# Reading an antibody interface on nitrogen regulatory protein P-II

Our target is nitrogen regulatory protein P-II from Chitinophagaceae: MKLLMVTCLKESCNAVAQLFGKASIQVFSMTDVIGKKDGHQASLVDNWFSSGEEEYDSAIIFSFTNEGNAEKAMSLIDEYNDSVSNNFPIRAFVLPVERSNF

Our starting binder is an antibody Fv, a pair of heavy-chain and light-chain variable domains: VH: QVQLVQSGAEVKKPGASVKVSCKASGYTFDVYRDSWVRQAPGQGIEWMGWIFEILDLKNYAQKVQGRVTMTTDRSTSTAYMDLRSLRSDDTAVYYCARRFTGLDSEYYQRNRKEVWGQGTTVTVSS VL: DVVMTQSPLSLPVTLGQPASISCRSSQSLLNSNGNYRLNWFQQRPGQSPRRLIYKGSNIDSGVPDRFSGSGSGTDFTLKISRVEAEDVGFYYCMQHLNGVYTFGGGTKVEIK

Predicted structure:
């Protein structure tokens, strides 16, 4: 059993749900989060657009699934990120489940 | 071993359409992207577009936008490129390429293979 | 629109000697994952293109180790440590940032 954990902007949640379906991941959970980015010395362009604001409406989407489904989802996420123009790609992590009550 | 076999050469008149096929054999992968390029005689490589059919994603080069349609038939593992309203400057060798992720990926690097078809010569002349 | 510029356009080389091909993009090819969206392709005379290098520096499967890729940001280099007769042909860089592909103009490698 694996934990597939995905982080993305909130506007990408529908895309994640669709790719989960294509990976045979039918049951998953989602929670809204505020993404934060530590401020650094910014270019003039960064200061011009959004000086001081580094919070993003994000989501965590996760599922406990088998290794095959998790690997297929990872492949779909990689190709999705290569297909769209975004500065905040969908990120995914596969973690082993050491113990569960299931 | 993976092979992409393209349809045969075509001679067309201006204003016609051409549909080039690209069939994969020798393997089965669930996740792949099909890309199309062309190369006019004596010229470099020009990207035409790609399709990632499983997520219904596609992107076409601006120069051919509105004249091209790319499809993939997953049941036959065959990609198609349909170019309409042909002009003499569409004369080229058309290549398909497939990029796919192998199931033996480990760590953080996936085994992404890329295979190219043999090319299809399309000649547009009056 | 990303513009890709290759140099030189023609590269006559001596067998056994090194060769170097430059590719410059009009904007950084670094994606948000820290990977360079830059590939190198070889096209031997009369053949289909073949990918040699991906992500700027990763050698593709079955490619001889005399090929290497380097660079960062907007400047990338393909090197052949010792040119062999089979290396004759055209070489192309390609950017693929944000789902749009752009090939460089190509570099013809030929034996002196």

The site centers on a target helix carrying E71, K72, S75, L76, D78, E79, Y80, D82 and S83. Nearby are L19 and K22 on another helix, a loop from V84 to P89, and R91 on a strand. The heavy-chain loops lie over the helices, while the light chain reaches D82, S85 and R91.

Every structure and change in binding we discuss comes from computation, with nothing measured. Numbering runs sequentially along each chain, and we compare each trial with the running best.

## Trial 1

We begin with heavy-chain R33->T, F52->D and L57->F. The variant ranks far lower, and the model cannot place it reliably. Originally, R33 forms a salt bridge with target E79 and hydrogen-bonds to S83, F52 rests on target L76 and E79, and L57 meets target Y80. Threonine gives up a positive charge while aspartate brings a negative one near E79, plausibly a poor combination. We keep the starting design.

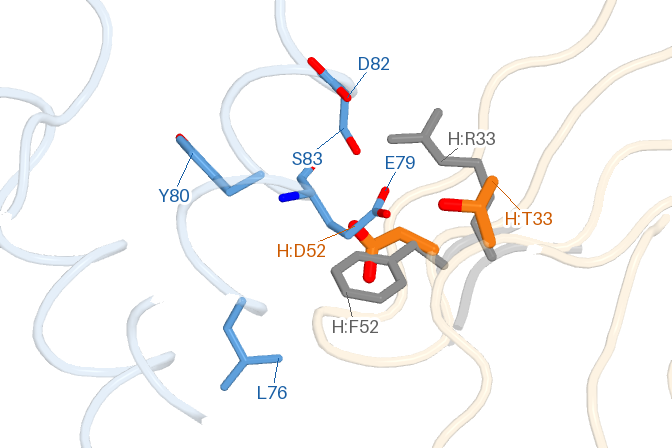
Heavy-chain F52->D and R33->T are laid onto the earlier pose near target L76, E79 and S83, with old side chains gray, new ones orange and target residues blue. Only one of the repeated predictions is pictured each time, with dashes for its possible hydrogen bonds; only those that persist from model to model count as bonds in the text.

## Trial 2

Next come heavy-chain V31->I, F52->V and N111->Y, and predicted affinity increases. In CDR-H1, position 31 shifts from target K72, S75 and L76 to S75, L76 and E79. In CDR-H2, the smaller V52 leaves L76 but stays against E79. Position 111 has no steady contact either way.

Around them, heavy-chain L55 reaches target E79, the I54 backbone hydrogen-bonds to K22, and R33 trades its hydrogen bond to the E79 backbone for one to the D82 backbone. The loops may fit the helix better, though we cannot credit any single substitution. This becomes the running best.

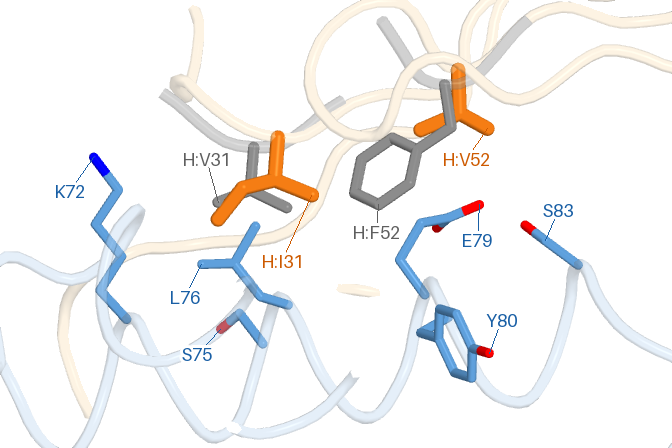
Heavy-chain V31->I and F52->V are shown with target K72, S75, L76 and E79.

## Trial 3

Heavy-chain D30->Q, L55->E and S105->R together give a large predicted loss, with no dependable bound structure. In the running best, D30 pairs with target K72, L55 lies against target E79 and Y80, and S105 only grazes target E71. Glutamine cannot form that salt bridge, and glutamate at 55 would put like charges together. Either could hurt, and we carry nothing forward.

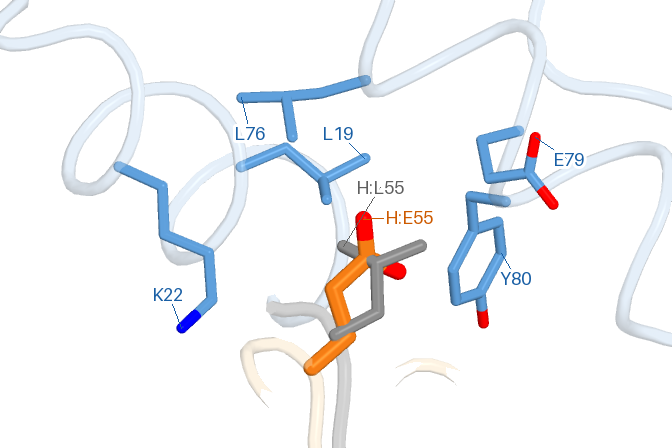
Heavy-chain L55->E is laid onto the earlier pose among target L19, L76, E79 and Y80.

## Trial 4

Now take heavy-chain T101->R and L103->P, both in CDR-H3. The pair is computed to be favorable. T101 sits against target S75, whereas R101 only brushes E71 and S75. Proline gives up the contact L103 makes with target K72. Elsewhere, heavy-chain R33 settles against target E79, and light-chain N98 loses a hydrogen bond to S85.

These contacts do not explain the gain. Arginine may suit the acidic surroundings, or proline may stiffen the loop, but both are conjectures. This variant is our new running best.

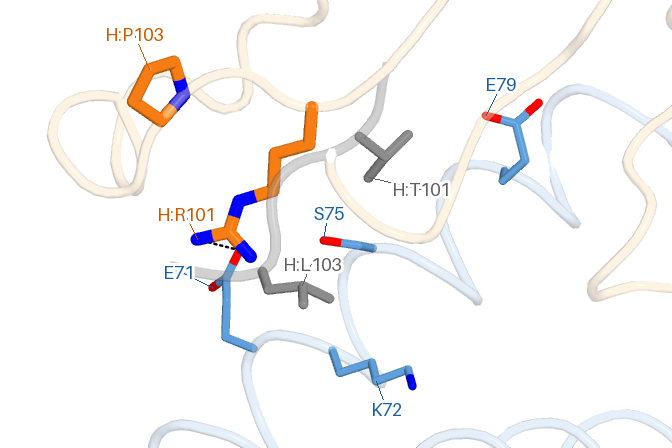
Heavy-chain T101->R and L103->P appear beside target E71, K72 and S75.

## Trial 5

Combining heavy-chain L55->Q with light-chain G99->A is predicted to diminish binding sharply. Q55 leaves target E79 and Y80 for L19 and L76, hydrogen-bonding to the L76 backbone, and heavy-chain I31 also loses E79. Light-chain position 99 stays at the fringe. The new hydrogen bond may be poor compensation for leucine's nonpolar fit against Y80. The running best stands.

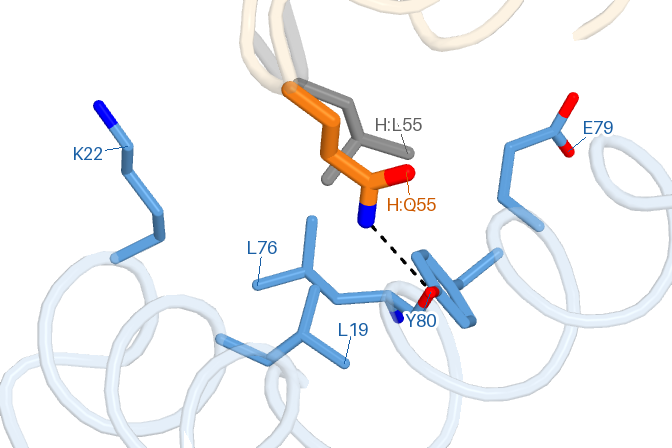
Heavy-chain L55->Q is shown with target L19, L76, E79 and Y80.

## Trial 6

With heavy-chain D30->S, I31->D and R99->F, predicted affinity decreases steeply. S30 holds target K72 by a hydrogen bond in place of a salt bridge. D31 loses isoleucine's contacts with target S75, L76 and E79, and F99 loses arginine's salt bridges to E79 and D82. Heavy-chain L57 also comes off target Y80. Charge pairing and nonpolar contact suffer together, so we cannot apportion the loss. All are discarded.

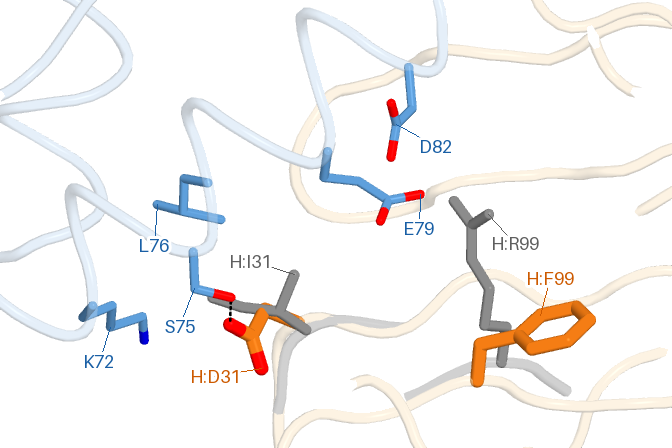
Heavy-chain I31->D and R99->F appear with target S75, L76, E79 and D82.

## Trial 7

Here we have heavy-chain D30->E and I31->R, and the design ranks much lower. E30 preserves the salt bridge with target K72, but R31 finds no steady partner. Heavy-chain Y32 takes over target S75, L76 and E79, and heavy-chain R33 loses its hydrogen bond to the D82 backbone. This suggests a rearranged CDR-H1: even beside an acidic residue, a positive charge need not fit. We keep neither substitution.

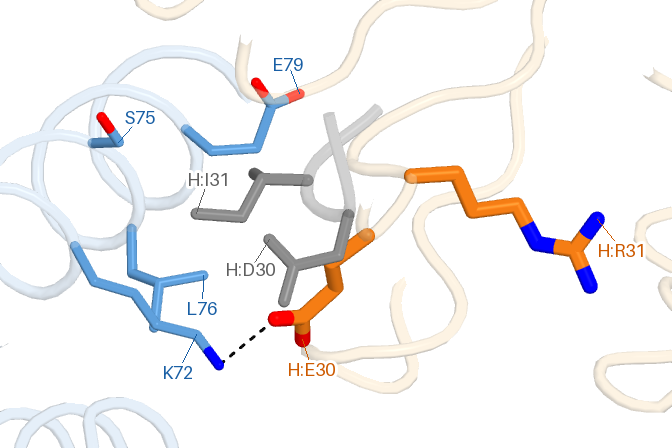
Heavy-chain I31->R and D30->E are drawn with target K72, S75, L76 and E79.

## Trial 8

Heavy-chain Y107->D and R110->Q, with light-chain R37->K, leave predicted affinity about the same. Position 107 loses its contact with target E71, and position 110 its salt bridge with D78. Light-chain K37 still pairs with target D82, as another positive side chain can. The E71 and D78 contacts therefore look dispensable, at least in this combination. The running best stays.

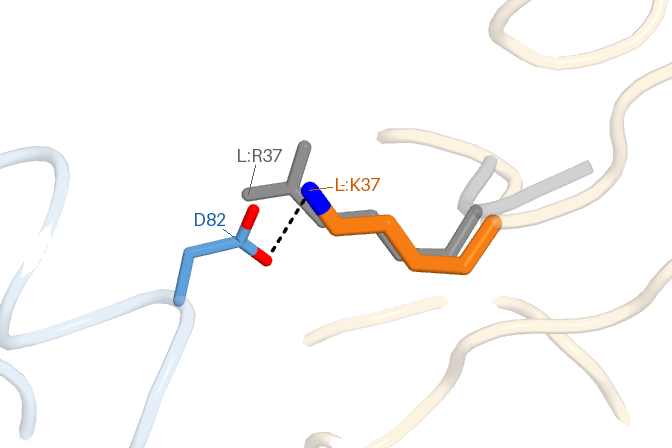
Light-chain R37->K is shown with target D82.

## Trial 9

Consider heavy-chain W50->Q and L55->D with light-chain G99->Y. The set is computed to be strongly unfavorable, and its placement is uncertain. Glutamine removes the broad ring resting on target S83, aspartate would put an acid beside target E79, and tyrosine adds bulk where glycine skims target D82. Each is a plausible cause, and none is retained.

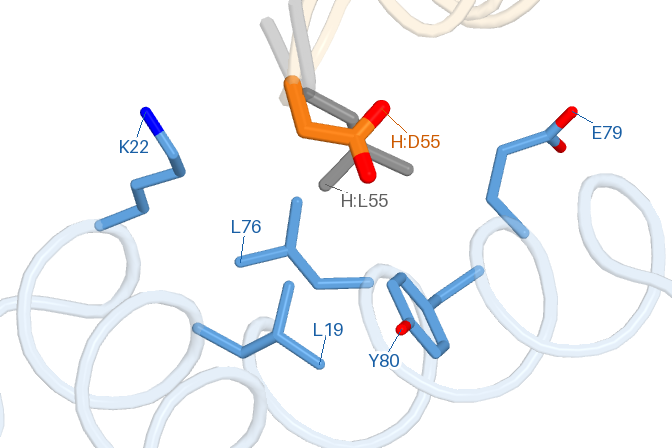
Heavy-chain L55->D is laid onto the earlier pose near target L76, E79 and Y80.

## Trial 10

This time the substitutions are heavy-chain D30->S and L55->R, plus light-chain R37->Y. We get a large predicted loss and no trustworthy docked arrangement. The charges that pair with target K72 and D82 are removed. Arginine at 55 might seem a match for target E79, but leucine also meets Y80, where nonpolar character may matter more. We leave the running best unchanged.

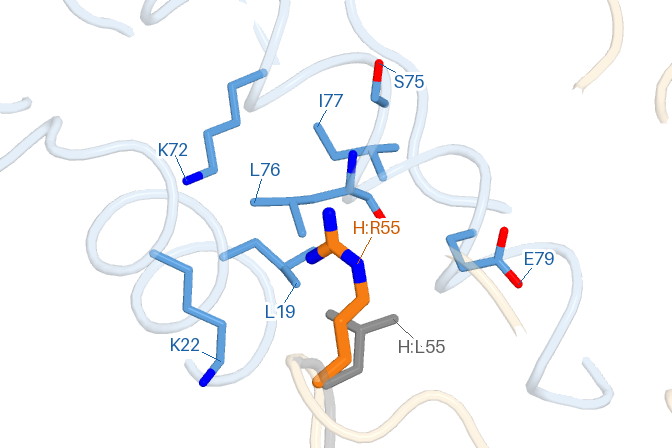
Heavy-chain L55->R is laid onto the earlier pose among target L19, K22, L76 and E79.

## Trial 11

For heavy-chain R33->H, I54->E and L55->E, predicted affinity decreases greatly, and the bound geometry is unresolved. Histidine is shorter than arginine and mostly neutral, so it is unlikely to reproduce the network with target E79, D82 and S83. The glutamates replace nonpolar side chains against target L76 and Y80, probably adding repulsion from E79. We set this variant aside.

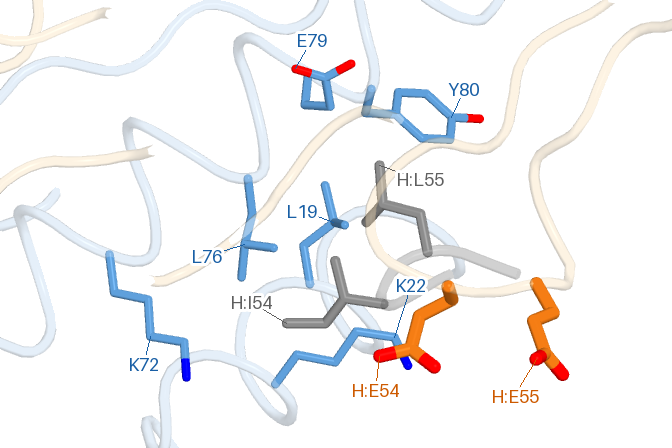
Heavy-chain L55->E and I54->E are laid onto the earlier pose near target K22, L76, E79 and Y80.

## Trial 12

The variant with heavy-chain I54->T and Y107->N ranks lower. T54 keeps the backbone hydrogen bond to target K22 but loses contact with L76, and N107 lets go of target E71. Heavy-chain R110 gains a contact with target M74. Since trial 8 tolerates losing E71, the smaller, more polar side chain at 54 is the likelier cause. Neither substitution is kept.

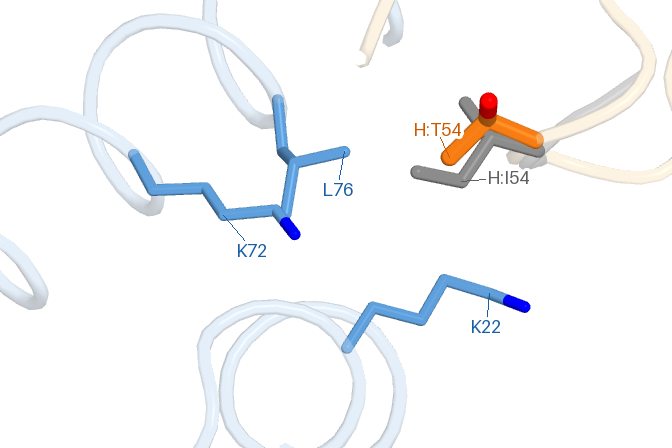
Heavy-chain I54->T is shown with target K22, K72 and L76.

## Trial 13

Heavy-chain I31->W, W50->Y and R101->K are predicted to diminish binding substantially. Y50 still rests on target S83, and K101 remains marginal near E71. W31, however, loses target S75, L76 and E79 to heavy-chain Y32, and R33 again releases the D82 backbone. This echoes trial 7 and suggests that position 31 has little room for bulk. The running best holds.

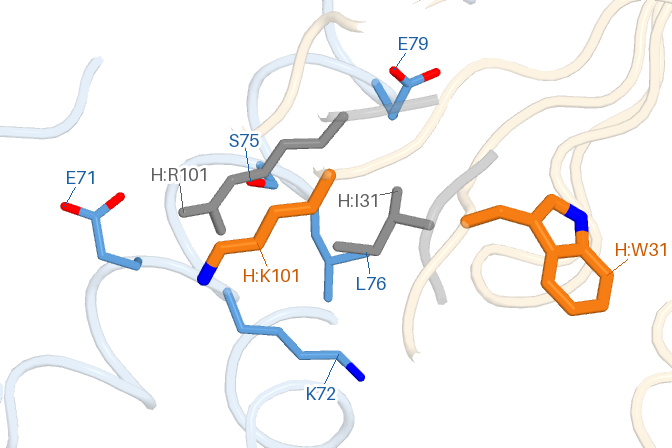
Heavy-chain I31->W and R101->K appear with target E71, S75, L76 and E79.

## Trial 14

Pairing heavy-chain I31->Y with Y107->F gives a predicted loss. F107 has no steady contact with target E71. Y31 comes off the helix, heavy-chain Y32 moves onto target S75, L76 and E79, and R33 loses the same backbone hydrogen bond. The drop is milder than in trial 13, but the recurring rearrangement points toward position 31. We keep neither.

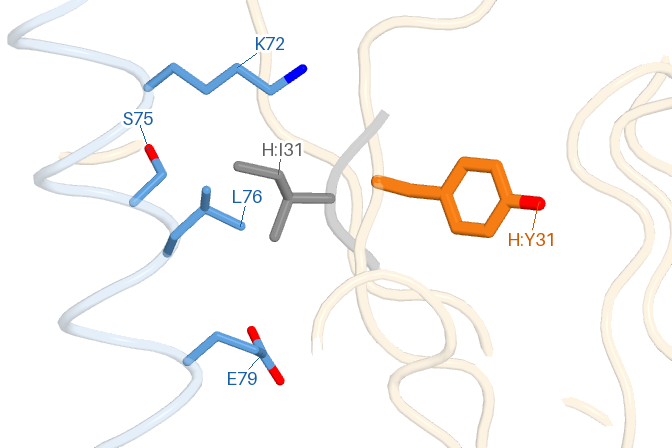
Heavy-chain I31->Y is drawn with target S75, L76 and E79.

## Trial 15

With heavy-chain Y107->F and R112->L, the ranking is essentially unchanged. F107 again leaves target E71, while L112 gives up salt bridges to E79 and D82 and merely grazes D82. Heavy-chain R33 and R99 and light-chain R37 still pair with these acids, which may make R112 redundant. The result also supports I31->Y as the main cost in trial 14. The running best remains.

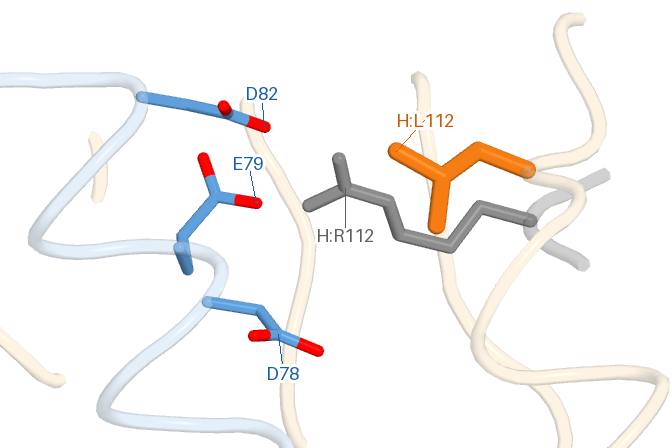
Heavy-chain R112->L is shown with target D78, E79 and D82.

## Trial 16

Heavy-chain L55->V and L57->F are computed to be highly unfavorable, and the model settles on no reliable complex. In the running best, both leucines lie against target Y80. Valine is shorter and branches near the backbone, while phenylalanine is larger and flat. Both are nonpolar, so shape seems to matter here too, though we cannot separate their effects. Neither is adopted.

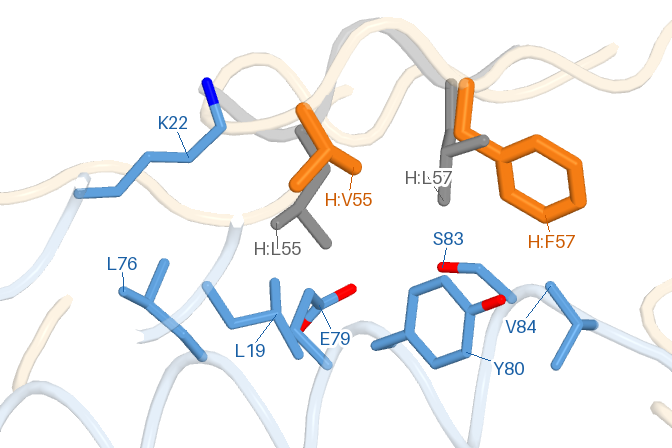
Heavy-chain L55->V and L57->F are laid onto the earlier pose near target L76, E79, Y80 and S83.

## What this target wants

The best design overall comes from trial 4 and carries heavy-chain V31->I, F52->V, T101->R, L103->P and N111->Y. It ranks higher than the start, with moderate confidence in its predicted interface.

Its sequence is: VH: QVQLVQSGAEVKKPGASVKVSCKASGYTFDIYRDSWVRQAPGQGIEWMGWIVEILDLKNYAQKVQGRVTMTTDRSTSTAYMDLRSLRSDDTAVYYCARRFRGPDSEYYQRYRKEVWGQGTTVTVSS VL: DVVMTQSPLSLPVTLGQPASISCRSSQSLLNSNGNYRLNWFQQRPGQSPRRLIYKGSNIDSGVPDRFSGSGSGTDFTLKISRVEAEDVGFYYCMQHLNGVYTFGGGTKVEIK

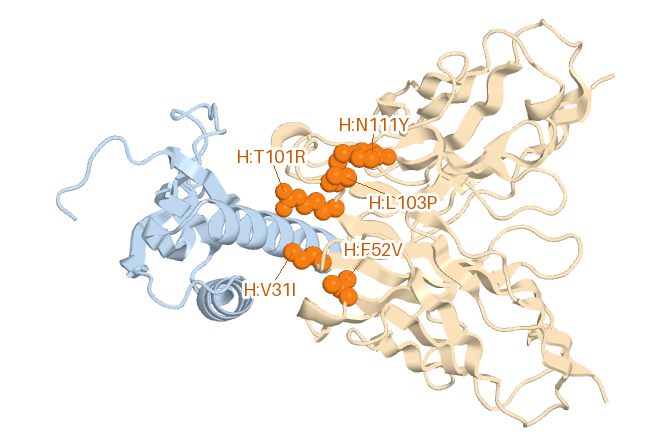
The whole final complex has the target in pale blue, the binder in pale orange and side chains that differ from the start as orange spheres.

The predictions favor compact aliphatic side chains over target L76, E79 and Y80: heavy-chain I31, V52, I54, L55 and L57. Every variant replacing L55 ranks far lower, whether the replacement is charged, polar or smaller, although other substitutions always accompany it.

They also favor positive charge facing target E79 and D82, from heavy-chain R33 and R99 and light-chain position 37, where lysine appears acceptable. The favored designs keep an acid at heavy-chain 30 for target K72 and an aromatic ring at 50 for S83. Heavy-chain 107, 110 and 112 look more forgiving.

Above all, the predictions argue against bulky or charged residues at heavy-chain 31, acids in the nonpolar contact positions of CDR-H2, and disturbing the leucines against target Y80.